Nanobody designs against an EthD domain-containing protein

The target was a bacterial EthD domain-containing protein: MIKLIMCLHRRADITREAFQDYWQNSHGPFFMKNAAVMRTQKYVQSHTLSSPLNESMRQSRSMAEEFDGVAEVWFESENDLMEAMGSTEMAELGPKLIEDENNFIDHSRSCAFLVEEIEF

The starting nanobody, numbered sequentially along its chain like the target: QVQLVESGGRLVQTGGSLRLSCAASGDLSSIDLFGWFRQAPGKEREFVAAISVRSGSTYYADSVAGRFTISRDNAKNTVALQMNSLKPEDTAIYYCAAMEILSPIVAYVYWGQGTQVTVSS

The predicted pose of the binder on its target:
């Protein structure tokens, strides 16, 4: 089991609330409708809270700006991810997924990476 | 605008070895990975192996790990698949792929024409 982490910043022309609303109510259902094509085992959205603690935590250690949210996508293996990326179904889905992401995500300020989970 | 031409597919005996080659040409500047996929009759196309253009890191499907080796000659823009200890289950059309990563789970894939590998007992 591997996980894709996507740390997301919103487009400059929308609020965090608009970003989170689109993500939850438009992008999320679209993503889940197509979960099998992407070989997704689990999908979780972590929505950044409007909490005064966020500013305090950032200032206490001179941290970088928080993201507007974090997406987590689980795959059984990198093999499954490679097969999904090379599939006929993904060739048709992929452009639509990218277009939908462009509706609310600023990719130039976002990042993504694969991880292995270690539980304590 | 990416052209991929496979060669080397033929009939071999079980336990034998075979080397496939893929010549890549055209504008390769956006290609992130080269790879091999295969498709047996009546089955879906499946992943075999990939190599990163930037790092040279390799990755293999579990079914071929330890038996197949992907390599790349950067000077000649060729990608090779060395296949050892071949089994009848390896019988398929093998496709070279050049992959441009567009997002974390989306790639644009350029395909070659395929080369037939047949493994007989």
């Amino acid at each position: 089991m591997i996980k894709l982490i996507m740390c997301l910043h919103r487009r400059a022309d929308i609020t965090r609330e608009a970003f989170q609303d689109y993500w939850q109510n438009s992008h999320g259902p679209f993503f889940m409708k197509n979960a099998a094509v992407m070989r997704t085992q689990k999908y979780v959205q972590s929505h950044t809270l409007s909490s005064p603690l966020n500013e305090s935590m950032r200032q206490s250690r001179s941290m970088a700006e928080e993201f507007d949210g974090v997406a987590e996508v689980w795959f059984e293996s990198e093999n499954d991810l490679m097969e999904a990326m090379g599939s006929t179904e993904m060739a048709e889905l992929g452009p639509k997924l990218i277009e939908d992401e462009n509706n609310f995500i600023d990719h130039s300020r976002s990042c993504a990476f694969l991880v292995e989970e270690i539980e304590f | 605008q990416v052209q991929l031409v496979e060669s080397g597919g033929r009939l071999v005996q079980t336990g034998g070895s075979l080397r496939l080659s893929c010549a890549a040409s055209g504008d390769l500047s956006s290609i992130d990975l080269f790879g091999w996929f295969r498709q047996a009759p009546g089955k879906e196309r499946e992943f075999v192996a990939a190599i990163s253009v930037r790092s040279g890191s390799t990755y293999y499907a579990d079914s071929v790990a330890g038996r197949f080796t992907i390599s790349r000659d950067n000077a000649k823009n060729t990608v090779a698949l060395q296949m050892n200890s071949l089994k009848p289950e390896d019988t398929a059309i093998y496709y070279c792929a050049a992959m441009e990563i567009l997002s974390p789970i989306v790639a644009y894939v350029y395909w070659g024409q395929g080369t037939q590998v047949t493994v007989s007992s």

All structures and binding effects described here came from computation, not measurement.

The first design combined L102Q and I105V in CDR3, and predicted affinity was much lower. The binder's I105 had sat among target residues M38, F75, L81, M90 and L97, whereas the shorter valine reached only G94. At binder position 102, glutamine kept little of leucine's contact with the target's I98. Both mutations gave up hydrophobic contact, which probably explained the drop, although their shares could not be separated. The starting nanobody remained the incumbent.

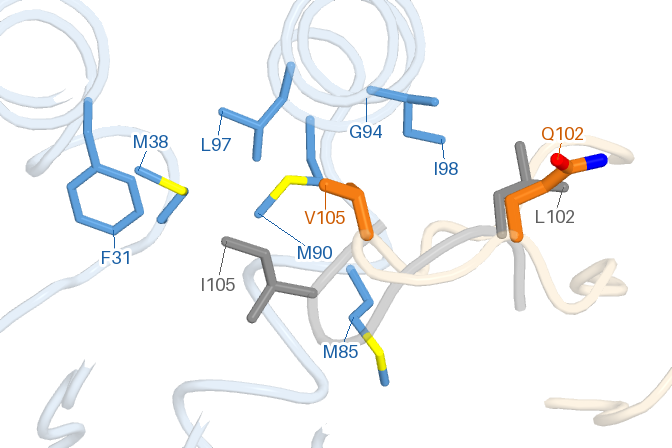
I105V and L102Q near target M38, M90, G94, L97 and I98, with old side chains gray, new ones orange and target residues blue. Dashes in these pictures mark polar contacts in a single prediction; some don't hold up in repeat predictions, and the text doesn't count them.

Y59K in CDR2, together with S103I in CDR3, left predicted affinity about the same. Lysine exchanged the tyrosine's contact with target M82 for a salt bridge to E78. Isoleucine lay against the target's L97, I98 and E101, where serine had only grazed I98. Elsewhere, the binder's F37, I105 and A107 lost their contacts with target G86, L97 and M85, respectively. Gains and losses may have cancelled, and neither mutation was kept.

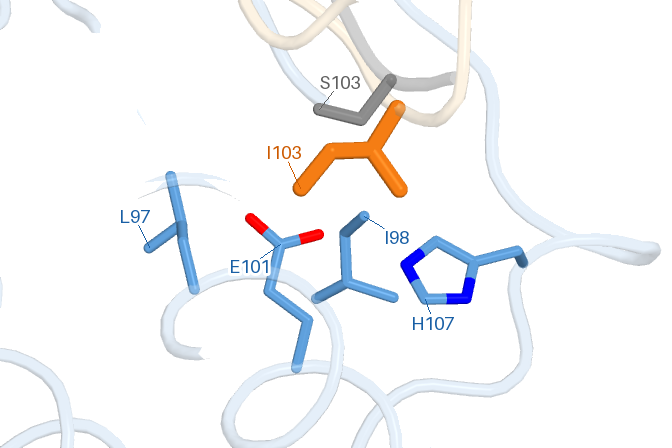
S103I with target L97, I98 and E101.

For Y59L with P104Y, the predicted effect was positive. Leucine preserved the contact with target M82 and added one with E78. In CDR3, tyrosine met the target's strand residues L4 and M6, where proline had met L4 and A112. The binder's framework residue F37 also reached target M82, while its I105 lost touch with target L97. A better nonpolar fit around M82 was one plausible cause, but the pairing left the credit unassigned. This design became the incumbent.

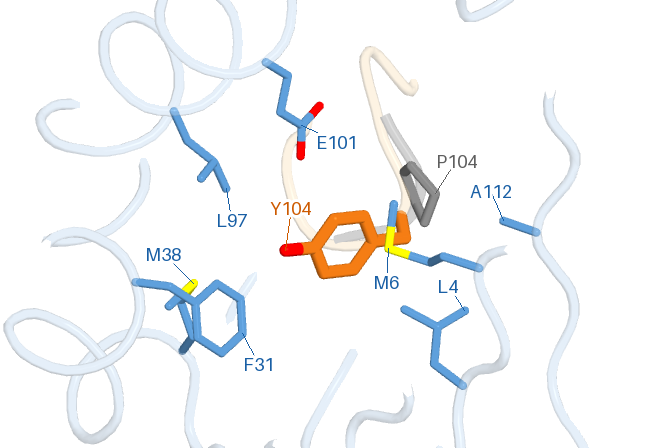
P104Y with target L4, M6 and A112.

Adding S103N and Y104W made no appreciable difference to predicted affinity. Asparagine rested against target I98 and hydrogen-bonded to E101, both of which serine had only skimmed. Tryptophan retained the tyrosine's partners, L4 and M6, spread to the target's L8, H107 and A112, and also hydrogen-bonded to E101. Meanwhile the binder's L33 came away from target M82. The new hydrogen bonds may only have repaid the cost of taking polar groups out of water. The incumbent stayed.

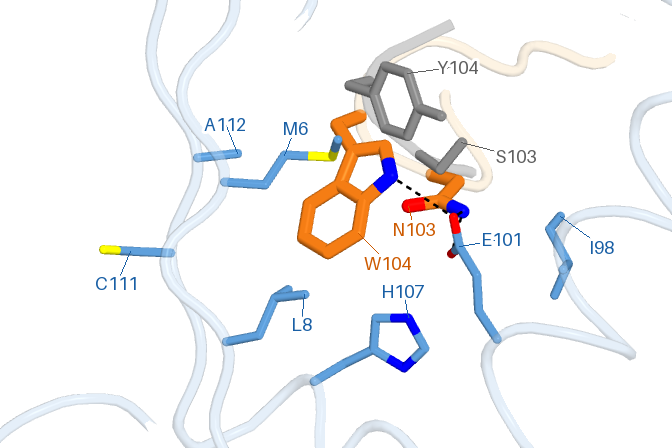
Y104W and S103N with target M6, L8, I98, E101, H107 and A112.

I105R alone had a roughly neutral predicted effect. Isoleucine had been surrounded by the target's M38, F75, L81, A84 and M90. Arginine instead ran past M6 and F31 to form a salt bridge with target E101, and the binder's Y104 gained contact with that glutamate and a hydrogen bond to target H107. A long, flexible side chain could apparently enter this hydrophobic region and still find a partner for its charge. The mutation was not carried forward.

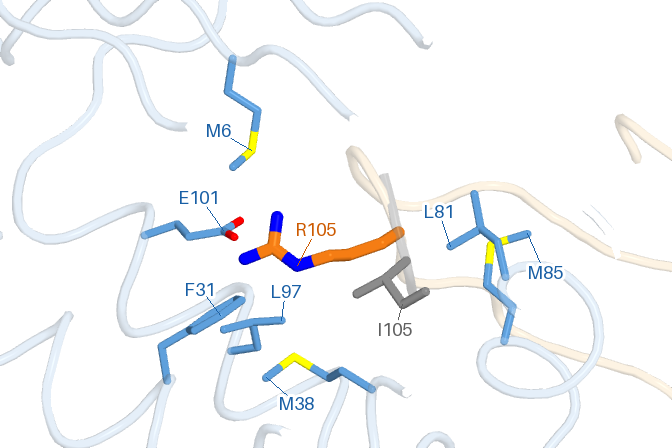
I105R with target M6, F31, M38, L81 and E101.

Predicted affinity was also essentially unchanged by M99I in CDR3. Methionine had lain against target M82 and M85, while isoleucine made only faint contact with M82. The binder's I101 picked up M85, perhaps compensating. Its Y104 shifted from target L4 toward E101 and H107, and its L33 lost target M82. The incumbent kept its methionine.

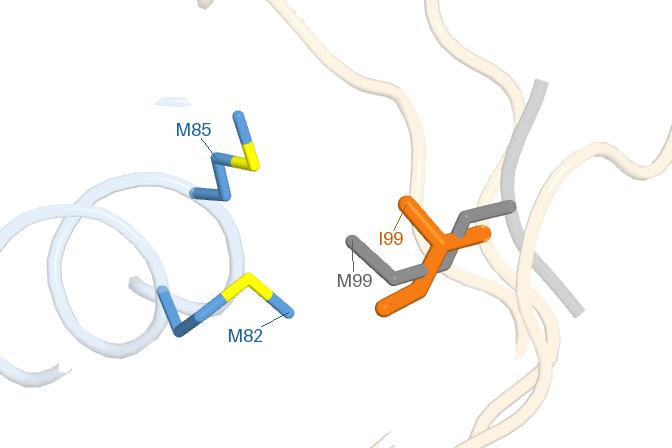
M99I with target M82 and M85.

The next design paired M99F with I105L, and predicted affinity was higher. Phenylalanine held on to target M82 and M85 and extended to G86, where the lack of a side chain lets a flat ring approach the helix closely. Leucine kept the isoleucine's contacts with target M38 and F75 but traded L81, A84 and M90 for the strand residue L4. The binder's F37 also gained target E83, and its Y104 gained target E101. Either hydrophobic side chain might have fitted better than its predecessor, and both passed into the new incumbent.

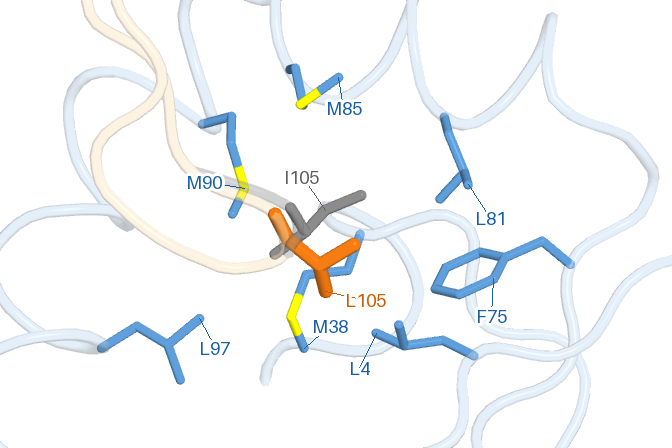
I105L with target L4, M38, F75, L81 and M90.

L102F had a negative predicted effect. The ring made fuller contact with target I98 than leucine had in the incumbent, but the binder's Y104 lost its contact with target E101. The larger residue may have displaced the loop, though the contacts offered no firm explanation. Leucine was retained.

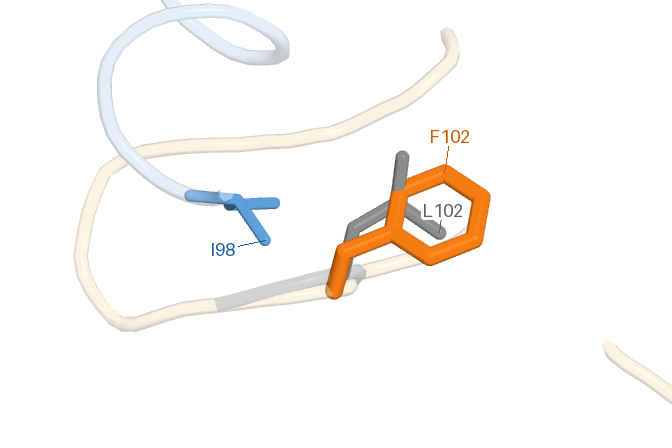
L102F with target I98.

With L33E in CDR1 and I101Y in CDR3, predicted affinity fell far below the incumbent's. Tyrosine lay more fully against target M85 than isoleucine had, but glutamate nearly lost the leucine's contact with target M82. The binder's F37 also left M82, and its F99 left target G86. A carboxylate was probably a poor neighbor for the methionine, although the bulkier tyrosine could have contributed to the loss. Both mutations were discarded.

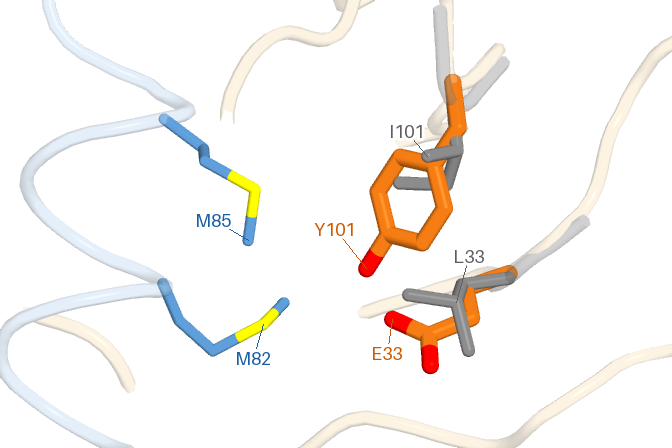
I101Y and L33E with target M82 and M85.

L105Q left predicted affinity near that of the incumbent. Glutamine still touched target L4 and met F31 in place of the leucine's M38 and F75, while the binder's F99 lost target G86. Together with the earlier arginine, this suggested that the site tolerated a polar end on a flexible side chain. It offered no advantage, so L105 stayed.

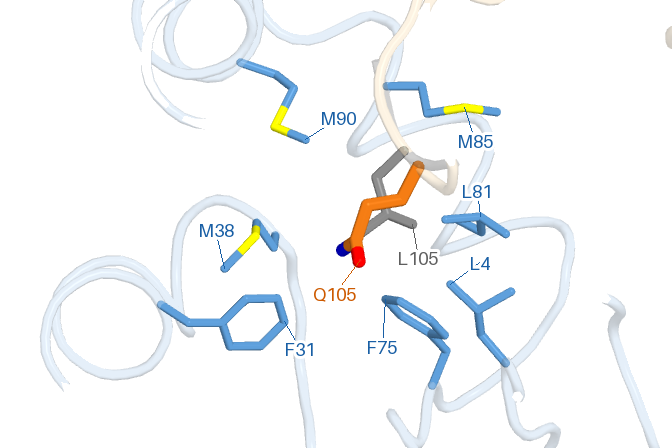
L105Q with target L4, F31, M38 and F75.

At the same position, L105W gave lower predicted affinity. Tryptophan kept the leucine's contacts with target L4, M38 and F75 and added F31, L81, M85 and M90. However, the binder's F37 lost target E83 and its F99 lost target G86. The rigid indole may have been too large to fit without shifting the rest of the nanobody. Its wider reach did not earn it a place in the incumbent.

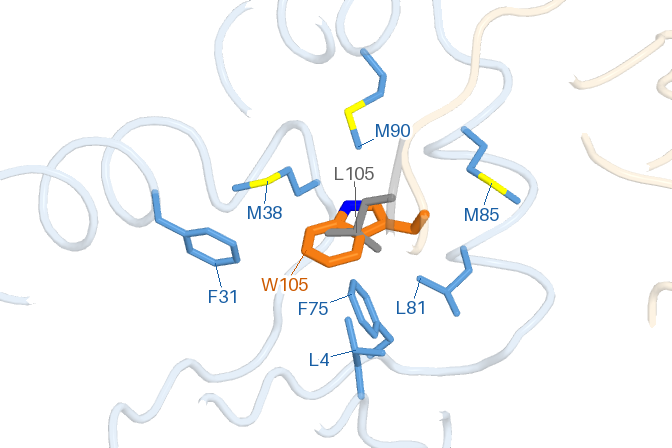
L105W with target L4, F31, M38, F75, L81, M85 and M90.

The predicted effect of F99W was negative. Phenylalanine had spanned target M82, M85 and G86, but tryptophan touched only M82, and the binder's L33 and F37 both lost that methionine. The larger ring seemed to crowd out its neighbors while covering less of the helix itself. F99 was kept.

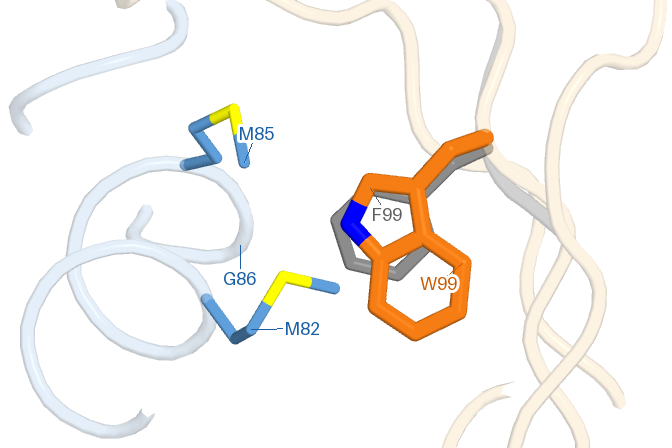
F99W with target M82, M85 and G86.

Y104P, which restored the starting residue, raised predicted affinity. Tyrosine had contacted target L4, M6 and E101, and proline returned to L4 and A112. The adjacent binder residue L105 gained target L97, although F99 lost target G86. Proline restricts the backbone and may have held CDR3 in a shape that seated the leucine well. The result also hinted that Y59L had supplied the earlier gain when paired with P104Y, though the surrounding sequence had since changed. This design became the incumbent.

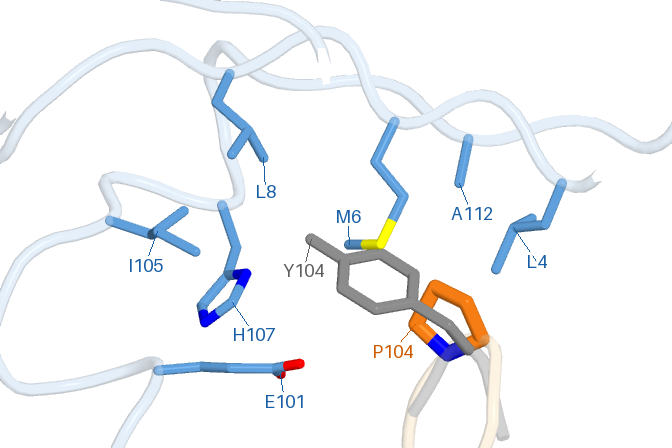
Y104P with target L4, M6, E101 and A112.

Combining L105W and V109F in CDR3 had a strongly negative predicted effect. Tryptophan added target M6 and V73 to the leucine's partners, now L4, F31, F75 and L97, and the binder's P104 also reached M6. Phenylalanine pressed against target M85 and G86, which valine had only brushed. Yet the binder's L33 and F37 lost target M82, and F37 lost E83 too. The added bulk probably pushed this face of the nanobody away from the helix. L105W had already been unfavorable alone, but the share due to V109F was unknown. Neither was adopted.

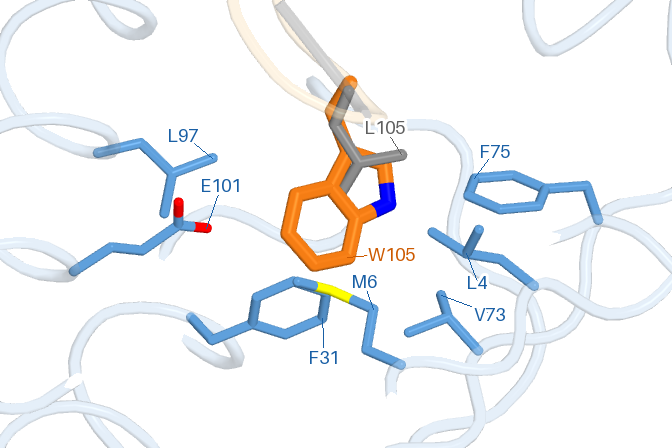
L105W with target L4, M6, F31, V73, F75 and L97.

Predicted affinity was lower with P104V. Valine kept the proline's contacts with target L4 and A112 and added M6, while the binder's L59 and F99 regained target M82 and G86, respectively. Closer to the mutation, the binder's L102 lost target I98, and its L105 lost target F31 and L97. This supported the idea that proline helped by positioning its neighbors, and it remained in the incumbent.

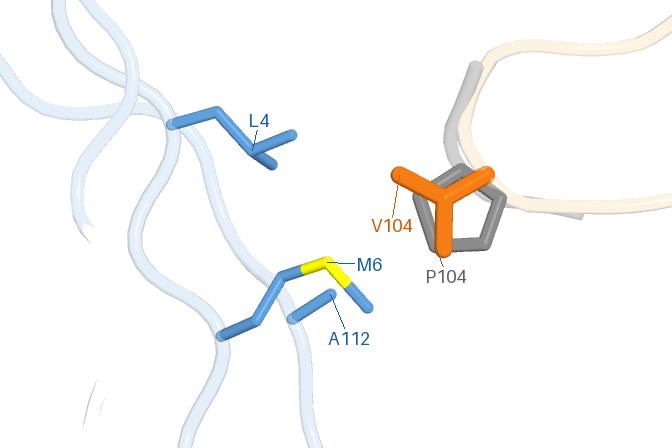
P104V with target L4, M6 and A112.

F99S with L105R produced a large drop in predicted affinity. Phenylalanine had covered target M82 and M85, and leucine had sat among target L4, F31, F75 and L97. The mutant could not be placed reliably on the target, so no new contacts could be assigned. Arginine at 105 had been tolerated in an earlier background, which cast suspicion on the serine or on replacing both hydrophobic residues at once. The incumbent was unchanged.

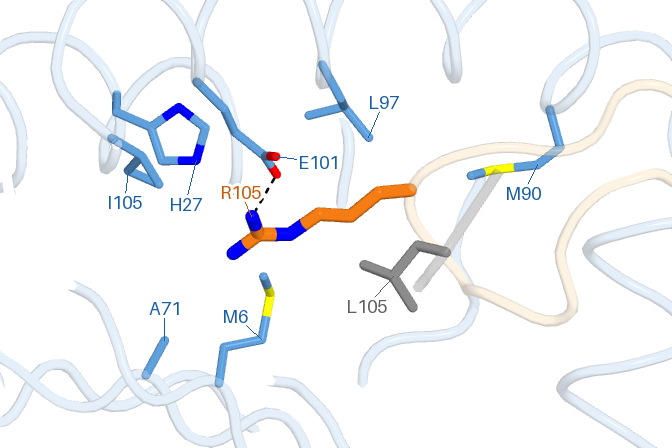
L105R with target M6, L97 and E101, in an uncertain pose.

The best design overall carried Y59L, M99F and I105L, with proline back at 104. Its predicted affinity was much higher than the starting nanobody's, and its interface was modelled with confidence.

Its sequence was: QVQLVESGGRLVQTGGSLRLSCAASGDLSSIDLFGWFRQAPGKEREFVAAISVRSGSTLYADSVAGRFTISRDNAKNTVALQMNSLKPEDTAIYYCAAFEILSPLVAYVYWGQGTQVTVSS

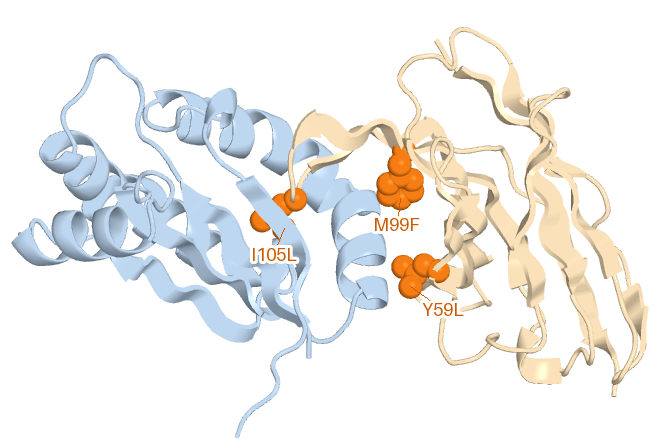
The whole final complex, with the target pale blue, the binder pale orange and side chains that differ from the start shown as orange spheres.

Taken together, the predictions favored a largely hydrophobic binder surface covering two regions of the target. One was the helix bearing M82 and M85. The binder's L33, F37, F47 and F99 gathered around M82, with F99, I101 and A107 against M85, W111 at G86 and L59 at E78. Binder position 99 suited a medium to large nonpolar side chain: phenylalanine appeared in the best design, isoleucine matched methionine, and tryptophan was unfavorable. Leucine was the favored residue at 59, although it was never tested alone.

The other region was the hydrophobic site formed by target L4, F31, F75 and L97. Here the predictions favored proline over tyrosine or valine at binder position 104, followed by leucine at 105, with the binder's L102, S103 and V106 along target I98. Flexible polar side chains were tolerated at 105, but designs that added salt bridges or hydrogen bonds to target E78 or E101 brought no net predicted gain. The predictions argued against tryptophan at binder positions 99 and 105 and phenylalanine at 102. Less certainly, because they came only in pairs, they also argued against glutamate at 33, serine at 99, tyrosine at 101, glutamine at 102, valine at 105 and phenylalanine at 109. Extra bulk often added local contacts while lowering predicted affinity, so the predictions favored side chains that fitted their own site without dislodging their neighbors.